# An Antibody Fv Against Type III Pantothenate Kinase

The target was type III pantothenate kinase (CoaX) from Pseudoalteromonas translucida, and the binder was an antibody Fv.

Target sequence: MKLLIDVGNTSLKAKLWQNEQVQACDLNNLPWHAITHVIYACVGRSELLNAILAQAAFNSISCFEAKVTKTLGGLTCAYEHFNNLGIDRWLALIASFTLYPNKACIVVDAGTATTIDVLNCDGQHLGGWILPGLDLMTRSLTQNTQRVFDDENTPFTNQLGINTPNGLKNGALVATIGAINQAKPYLNDKNTQIIFAGGYGSLLQQQFKESIFDPMLVIKGLNYWYELDENSNKL

Starting binder: VH: EVQLVQSGAEVKKPGSSVKVSCKASGGTFSSYAISWVRQAPGQGLEWMGVIIPMFGTTNYAQKFQGRVTITADESTSTAYMELSSLRSEDTAVYYCARDYYDSSGYYLDYWGQGTLVTVSS VL: NFMLTQPHSVSESPGKTVTISCTRSSGSIASNYVQWYQQRPGSAPTTVIYEDNQRPSGVPDRFSGSIDSSSNSASLTISGLKTEDEADYYCQSYDSSNHYVVFGGGTKLTVL

Structure prediction before any mutation:
Amino acid sequence: MKLLIDVGNTSLKAKLWQNEQVQACDLNNLPWHAITHVIYACVGRSELLNAILAQAAFNSISCFEAKVTKTLGGLTCAYEHFNNLGIDRWLALIASFTLYPNKACIVVDAGTATTIDVLNCDGQHLGGWILPGLDLMTRSLTQNTQRVFDDENTPFTNQLGINTPNGLKNGALVATIGAINQAKPYLNDKNTQIIFAGGYGSLLQQQFKESIFDPMLVIKGLNYWYELDENSNKL
Amino acid sequence: EVQLVQSGAEVKKPGSSVKVSCKASGGTFSSYAISWVRQAPGQGLEWMGVIIPMFGTTNYAQKFQGRVTITADESTSTAYMELSSLRSEDTAVYYCARDYYDSSGYYLDYWGQGTLVTVSS
Amino acid sequence: NFMLTQPHSVSESPGKTVTISCTRSSGSIASNYVQWYQQRPGSAPTTVIYEDNQRPSGVPDRFSGSIDSSSNSASLTISGLKTEDEADYYCQSYDSSNHYVVFGGGTKLTVL
């Protein structure tokens, strides 16, 4: 089985990969004798990651750090300076490309930022957008204006707001939906799959018929990155 | 800032044992890997072993296997090295050091001040 | 099991350049990262190079590390030598097969 680790700015997510499926794990009780590979992506350095990598070396387990490349298999990165693309966006593209072969994809990761990436059916990443996440949109207004206020009990909906909290939250959601809809003309493809990940991914998915929410998209991308990277399998 | 503070110098008789402590501060101790390295007078550095406290893992250099025991107490953020059956050639400065780790190897990024252990009759 | 061999001593004048070699006895020097440590008398070692050629914060850029696969060796190069560079220098690598930290024998640098 493989140990898959995604280290973000504020958290670390670790999962096991076996039988083509993501499985939960307990970092304090990892099955080291069954783990054959450690595959990770790291935006910052976690002290916890260092202990995991040290233990893997003690057990003679190979460790692999995912990196952005211009191409991988049939996937091509749109960025001229490809290492400026966030590794989480690249892994989401890899997973989307692998899970939905021959489909054009709009890949949306709704976290602290909302990222929207456009992938055509030939495996070409066409580029994308970075927006403030839903919470950051609302906080930017409450922190930078005197008359806009928030109510934590007010939900995000797609309705016109009739009070300030509704106007604030619903405006953030509608702006995000609008950005996602503006990605569709770039594809000229009736067979487009919209894929949502991240903490607000389920909320956004509910606004789009026939879209998919996959909270493990980046983690799956780590496994597929490893499988596609010829250097990781040298004998 | 990571700091490693070791116990004071010791004088021991041949055949006895010594236990040197290494108290860590400035980080999350459970995430450390701690190595012990000794240096006999006028000699080079000699790696003795490592502990990974989170997993309870130890590994010892072959020369010290059977004489060295490395332990850790997470509640006090302290690692210990115990060397038994002391001989005069065990006279050395004993260092603890934190292992820094990445995907292709590791190195020792913070060192304790050293503990002189003198073995004499 | 491999050994790292360093010259016992090197010397050079202030302002000049010195290179300290570290030769691996078996297996490739490129298999694992090489570190370099400086140790002044009575002090704990400090890192001057890690991961073959990287400098920790605060280490002057006149310190550099390199790898030569053809001689199966690593090198520490110190340019613009200063009297404060007089110290013992150790290379270090990792034996992945046996999970050991391996140090070179050390090199005494004298600045004349």

The site considered here comprises a helical stretch from Glu47 to Phe58 and its surroundings, including Trp32, Arg45 in a loop, and Tyr40 and Cys63 in strands. Target residues carry no prefix, while H: and L: mark the binder's heavy and light chains, each numbered sequentially. All structures were modelled, so every effect on binding is a prediction rather than a measurement.

## The CDR-H2 loop

The starting binder had no reliable placement on the target, so its residues had no assignable contacts. The first variant changed H:methionine 54 to isoleucine, H:threonine 57 to valine and H:threonine 58 to proline. It showed unchanged, poor predicted binding. Removing two hydroxyls and restricting the backbone did not settle the binder.

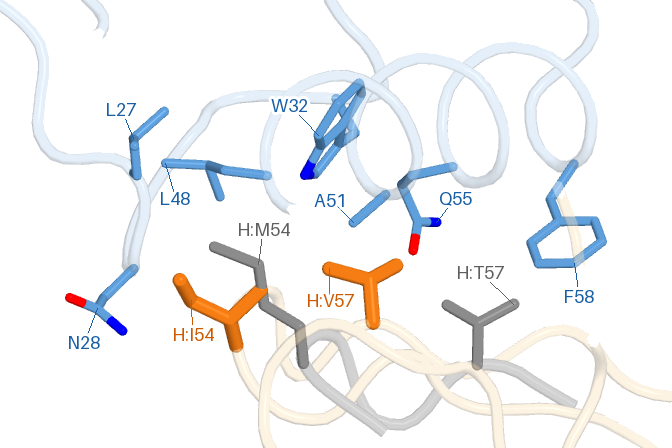
H:methionine 54 to isoleucine and H:threonine 57 to valine, with old side chains gray, new ones orange, and target residues including Leu48, Gln55 and Phe58 blue. In every panel, a dashed line is a polar contact in that particular model; the description keeps to bonds found in a majority of the models.

Again from the start, a variant combined H:valine 50 to isoleucine, H:methionine 54 to isoleucine and H:threonine 58 to alanine. Introducing these edits left predicted affinity equally poor, and the binder's position remained uncertain.

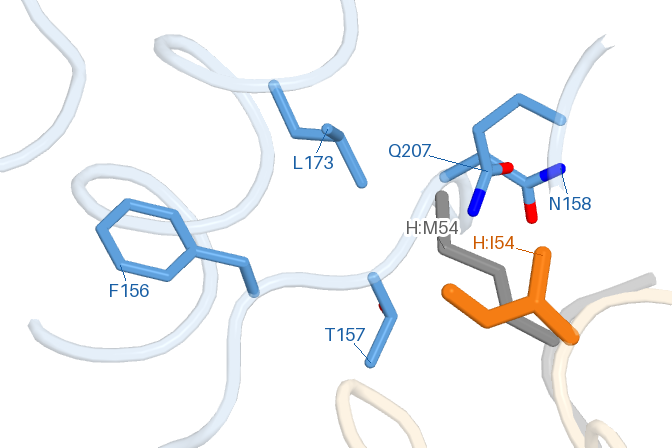
H:methionine 54 to isoleucine near Phe156 and Leu173, with the old binder laid onto the new pose.

Another variant joined H:methionine 54 to isoleucine and H:threonine 58 to alanine with H:phenylalanine 55 to tryptophan. Given these edits, the model expected unaltered binding. The larger aromatic ring found no dependable partner.

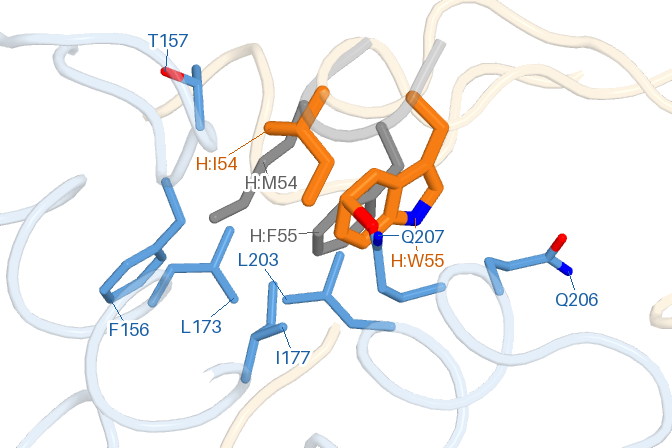
H:phenylalanine 55 to tryptophan and H:methionine 54 to isoleucine near Phe156, Ile177 and Leu203, with the old binder superimposed.

H:methionine 54 to isoleucine and H:threonine 58 to alanine were next combined with H:asparagine 59 to tyrosine. There was reason to expect neither stronger nor weaker binding. No convincing complex emerged, and the start remained the best design so far.

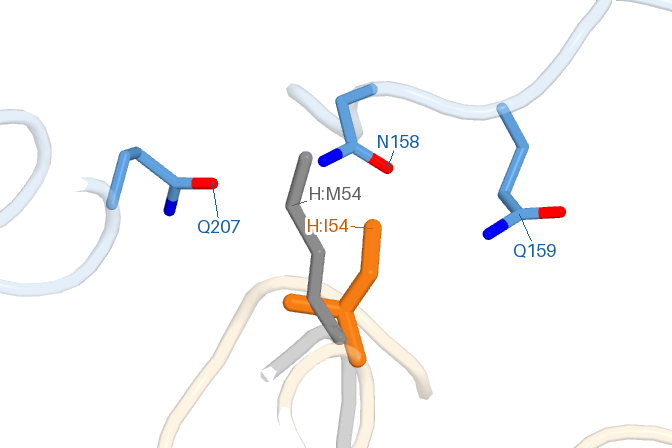
H:methionine 54 to isoleucine near Asn158, Gln159 and Gln207, with the old binder overlaid.

## CDR-H1 and its neighbours

The next variant changed H:threonine 28 to arginine in CDR-H1 and H:phenylalanine 55 to threonine in CDR-H2. For predicted binding, the pair was inconsequential. Adding a charge while removing a ring left the placement unresolved.

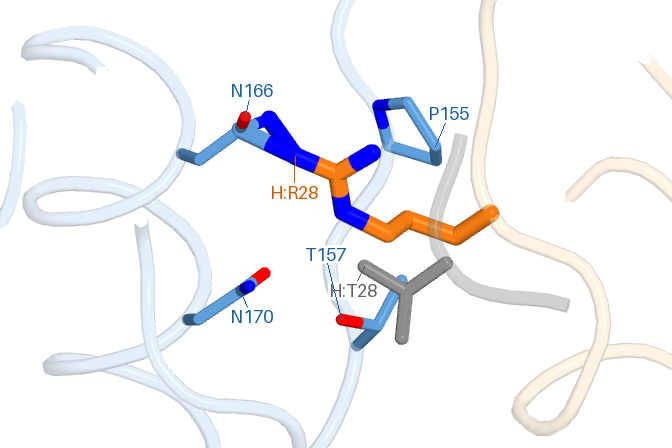
H:threonine 28 to arginine near Pro155, Asn166 and Asn170, with the old binder laid onto the new pose.

H:alanine 33 to valine, in CDR-H1, was then tried with H:methionine 54 to isoleucine and H:threonine 58 to alanine. Per the model, these edits probably enhanced recognition greatly, and all three were carried forward.

The binder now had a defined position. H:Val33 packed against Ala51 and Ala54, H:Ile54 grazed Asn28, Leu48 and Ala51, and H:Ala58 made no lasting contact. Alanines one helical turn apart offer a shallow nonpolar patch, which valine's branched side chain plausibly filled. The other two edits had appeared together without benefit, which pointed to valine, although this variant did not isolate it.

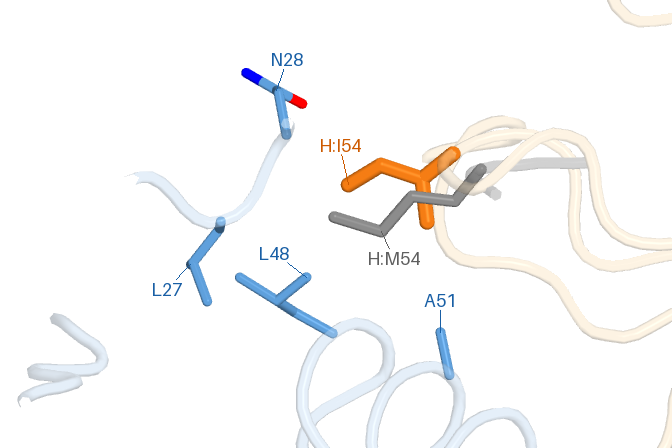
H:methionine 54 to isoleucine beside Leu27, Asn28, Leu48 and Ala51.

From this design, a variant changed H:threonine 28 to lysine and H:valine 33 to alanine. The threonine had shared a backbone hydrogen bond with Glu47, and the valine had covered Ala51 and Ala54. The variant showed greatly reduced predicted binding and was dropped. It had no reliable placement, perhaps for lack of valine's packing, though the lysine may have contributed.

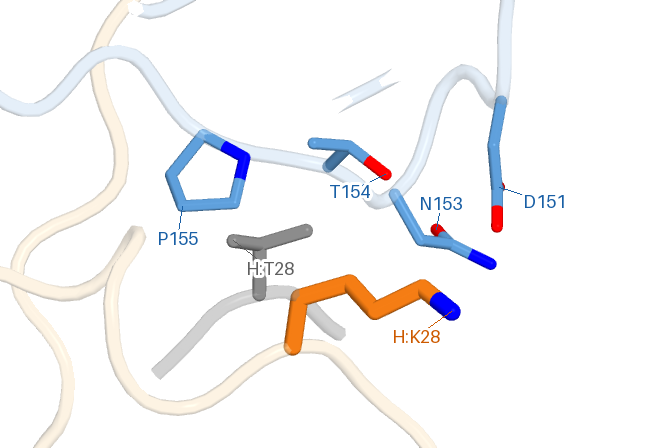
H:threonine 28 to lysine near Asp151, Asn153 and Pro155, with the old binder superimposed.

## CDR-H3 and CDR-L3

H:valine 33 to alanine was next combined with two CDR-H3 edits, H:serine 103 to arginine and H:leucine 108 to phenylalanine. The valine had rested on the helix and the serine on Cys63, while the leucine had no regular partner. Introducing these edits sharply decreased predicted affinity, and none was kept. The defined complex vanished, and lost helix packing could not be separated from added loop bulk as the cause.

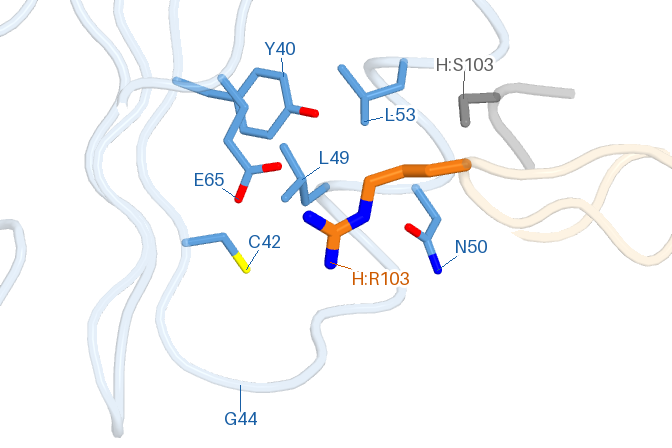
H:serine 103 to arginine near Tyr40, Asn50 and Glu65, with the old binder overlaid.

A single edit, H:serine 103 to valine, then replaced the side chain lying against Cys63. Given this edit, the model expected improved binding, and the variant became the best design so far. Valine kept the Cys63 contact and also reached Tyr40. Its methyl groups probably suited the sulfur and aromatic ring better than a small polar side chain had.

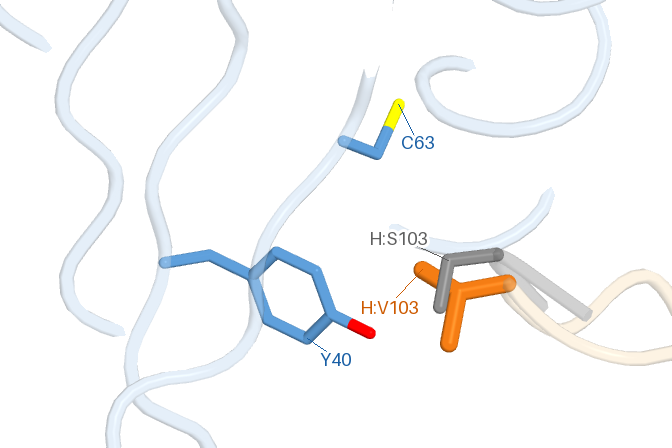
H:serine 103 to valine beside Tyr40 and Cys63.

The following variant combined H:valine 33 to alanine, H:valine 103 to tryptophan and H:leucine 108 to phenylalanine. The valines had touched the helix alanines and the Tyr40–Cys63 patch respectively, and the leucine still lacked a steady contact. There was reason to expect far weaker binding, so the edits were discarded. The binder could no longer be placed with confidence. The shortened residue 33 may have sufficed for that, leaving the large rings' effects unknown.

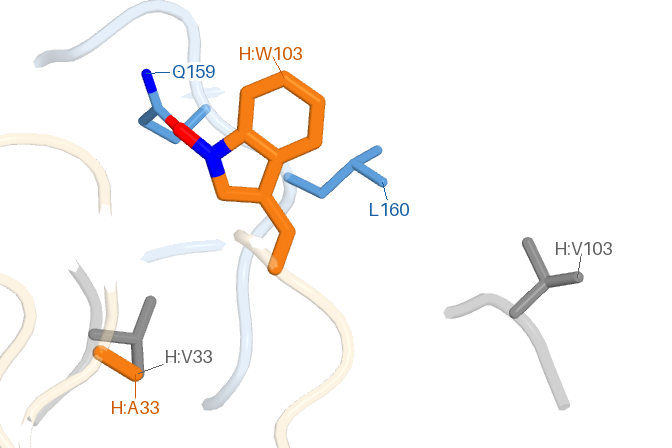
H:valine 103 to tryptophan and H:valine 33 to alanine with Gln159 and Leu160, the old binder laid onto the new pose.

Another variant paired H:threonine 28 to asparagine with L:histidine 99 to isoleucine in CDR-L3. The threonine had its backbone hydrogen bond with Glu47, while the histidine had hydrogen-bonded to the Ala57 backbone and leaned on Phe58. For predicted binding, the pair was very harmful and was not retained. Placement again became uncertain. Isoleucine's side chain cannot hydrogen-bond, which offered one explanation, but the asparagine could not be excluded.

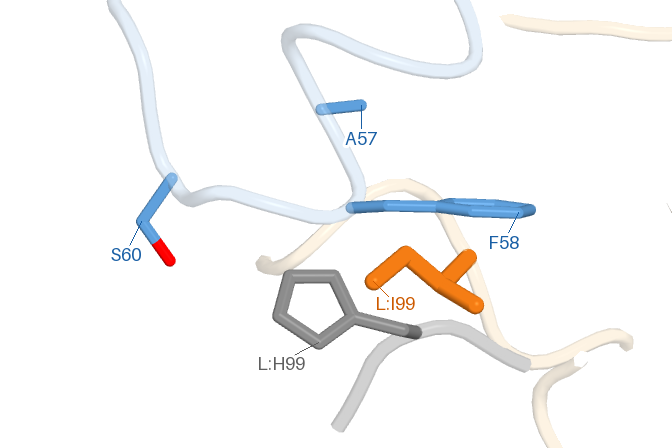
L:histidine 99 to isoleucine beside Ala57, Phe58 and Ser60.

Next came H:valine 33 to alanine, H:valine 103 to serine and L:histidine 99 to tryptophan. The old residues had met Ala51 and Ala54, Tyr40 and Cys63, and Ala57 and Phe58, respectively. Per the model, the edits probably impaired recognition severely, and they were set aside. No dependable contacts remained. Because two earlier edits were reversed at once, the result said little about tryptophan itself.

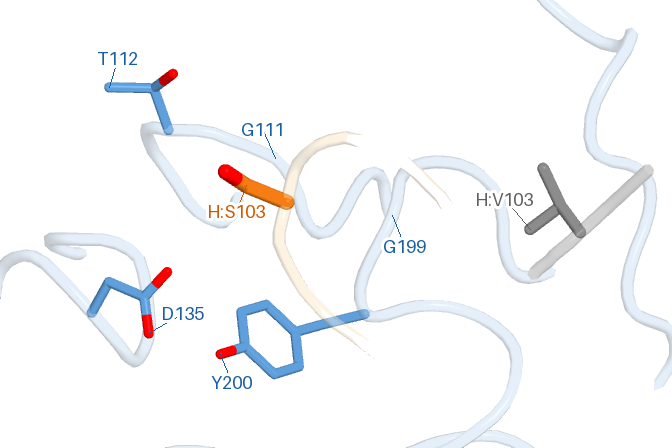
H:valine 103 to serine near Thr112, Asp135 and Tyr200, with the old binder superimposed.

H:serine 104 to arginine altered a CDR-H3 residue with no persistent target contact. The variant showed improved predicted binding and became the best design so far. The arginine made no persistent contact either, so the contacts did not explain the gain.

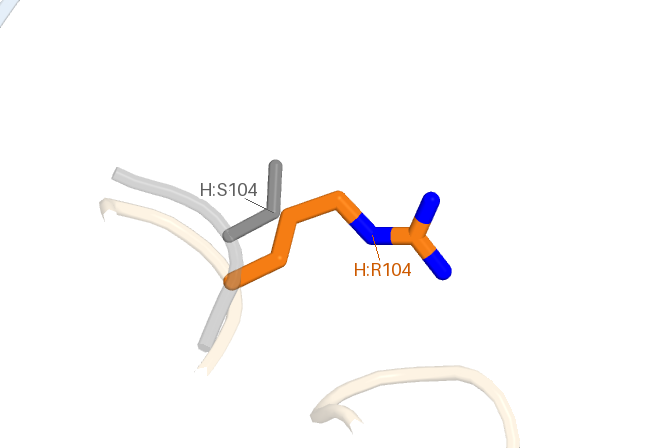
H:serine 104 to arginine, with no target residue near enough to draw.

On that background, H:aspartate 102 to asparagine was paired with H:valine 103 to arginine. The aspartate had no steady partner, and the valine now only brushed Tyr40 and Cys63. Introducing the pair left predicted affinity about the same, and it was not adopted. H:Asn102 lightly touched Asn50, while H:Arg103 lay against Cys63 and hydrogen-bonded to its backbone. The cost of stripping water from arginine may have offset the new bond.

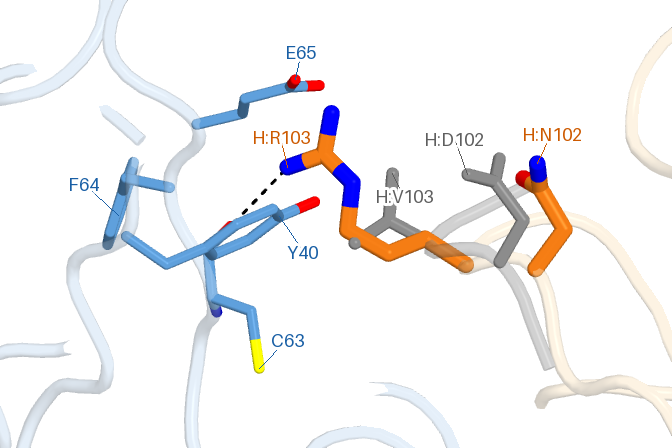
H:valine 103 to arginine and H:aspartate 102 to asparagine with Tyr40, Cys63, Phe64 and Glu65.

## The helix face at Ala51

H:valine 33 to alanine was then made alone in the best design so far, where the valine sat against Ala51. Given this edit, the model expected greatly diminished binding, and valine stayed.

H:Ala33 held no steady contact. The backbone hydrogen bond between H:Thr28 and Glu47 also disappeared, as did the packing of H:Ser31 against Glu47 and Leu48. H:Tyr32 gained a hydrogen bond to Glu47, and H:Phe55 reached Leu27 and Leu30, but these did not compensate. This variant isolated the valine's contribution and suggested that its two extra carbons helped seat the surrounding loops on the helix.

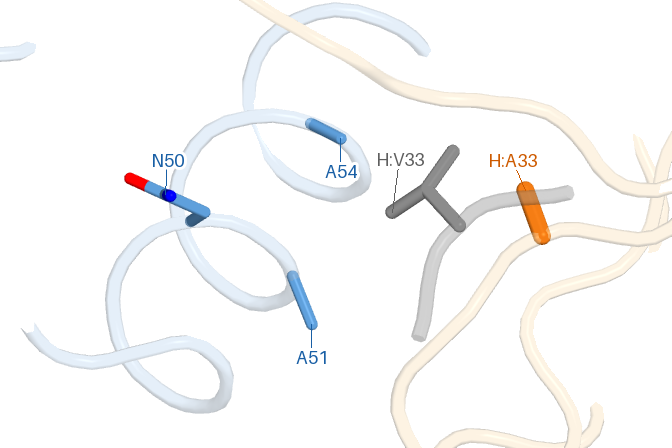
H:valine 33 to alanine beside Asn50, Ala51 and Ala54.

## The whole interface

The best design overall carried H:alanine 33 to valine, H:methionine 54 to isoleucine, H:threonine 58 to alanine, H:serine 103 to valine and H:serine 104 to arginine. Its predicted binding was far better than the start's, with moderate confidence in the modelled interface.

Final binder: VH: EVQLVQSGAEVKKPGSSVKVSCKASGGTFSSYVISWVRQAPGQGLEWMGVIIPIFGTANYAQKFQGRVTITADESTSTAYMELSSLRSEDTAVYYCARDYYDVRGYYLDYWGQGTLVTVSS VL: NFMLTQPHSVSESPGKTVTISCTRSSGSIASNYVQWYQQRPGSAPTTVIYEDNQRPSGVPDRFSGSIDSSSNSASLTISGLKTEDEADYYCQSYDSSNHYVVFGGGTKLTVL

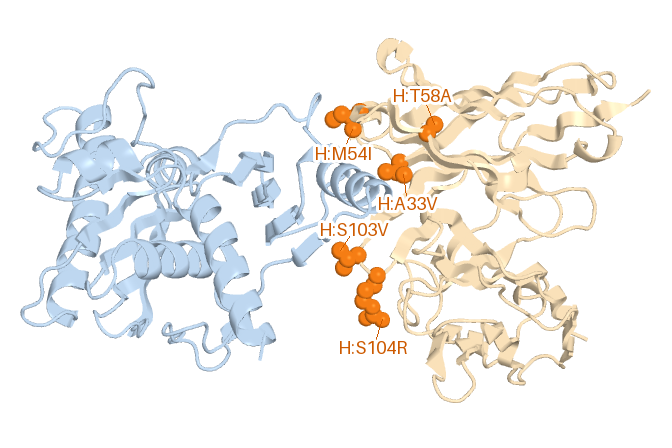
The final complex, with the target pale blue, the binder pale orange and side chains that differ from the start as orange spheres.

The predictions favored a binder that covered the target helix with nonpolar side chains. H:Val33 met Ala51, H:Ile52 spanned Ala51 to Phe58, H:Phe55 reached Trp32 and Ile52, and H:Tyr101 lay along Leu53, Ala54 and Ala57. H:Val50, H:Tyr106 and L:His99 gathered around Phe58. Polar partners bordered this core: salt bridges joined H:Arg98 to Glu47 and H:Asp109 to Arg45, although H:Arg98 also lay near the like-charged Arg45. H:Thr57 hydrogen-bonded to Gln55, and backbone hydrogen bonds engaged Glu47 and Asn50. Most of these contacts were never tested singly.

The clearest predicted preference was for a compact, branched hydrophobic residue, valine, at H:33. Valine was also favored over serine at H:103, and arginine over serine at H:104, the latter without a visible contact. The predictions argued against alanine at H:33 and, less directly, against replacing H:Thr28 or L:His99, whose edits came only in combinations. They gave no support to adding contacts at the margins at the expense of packing against Ala51.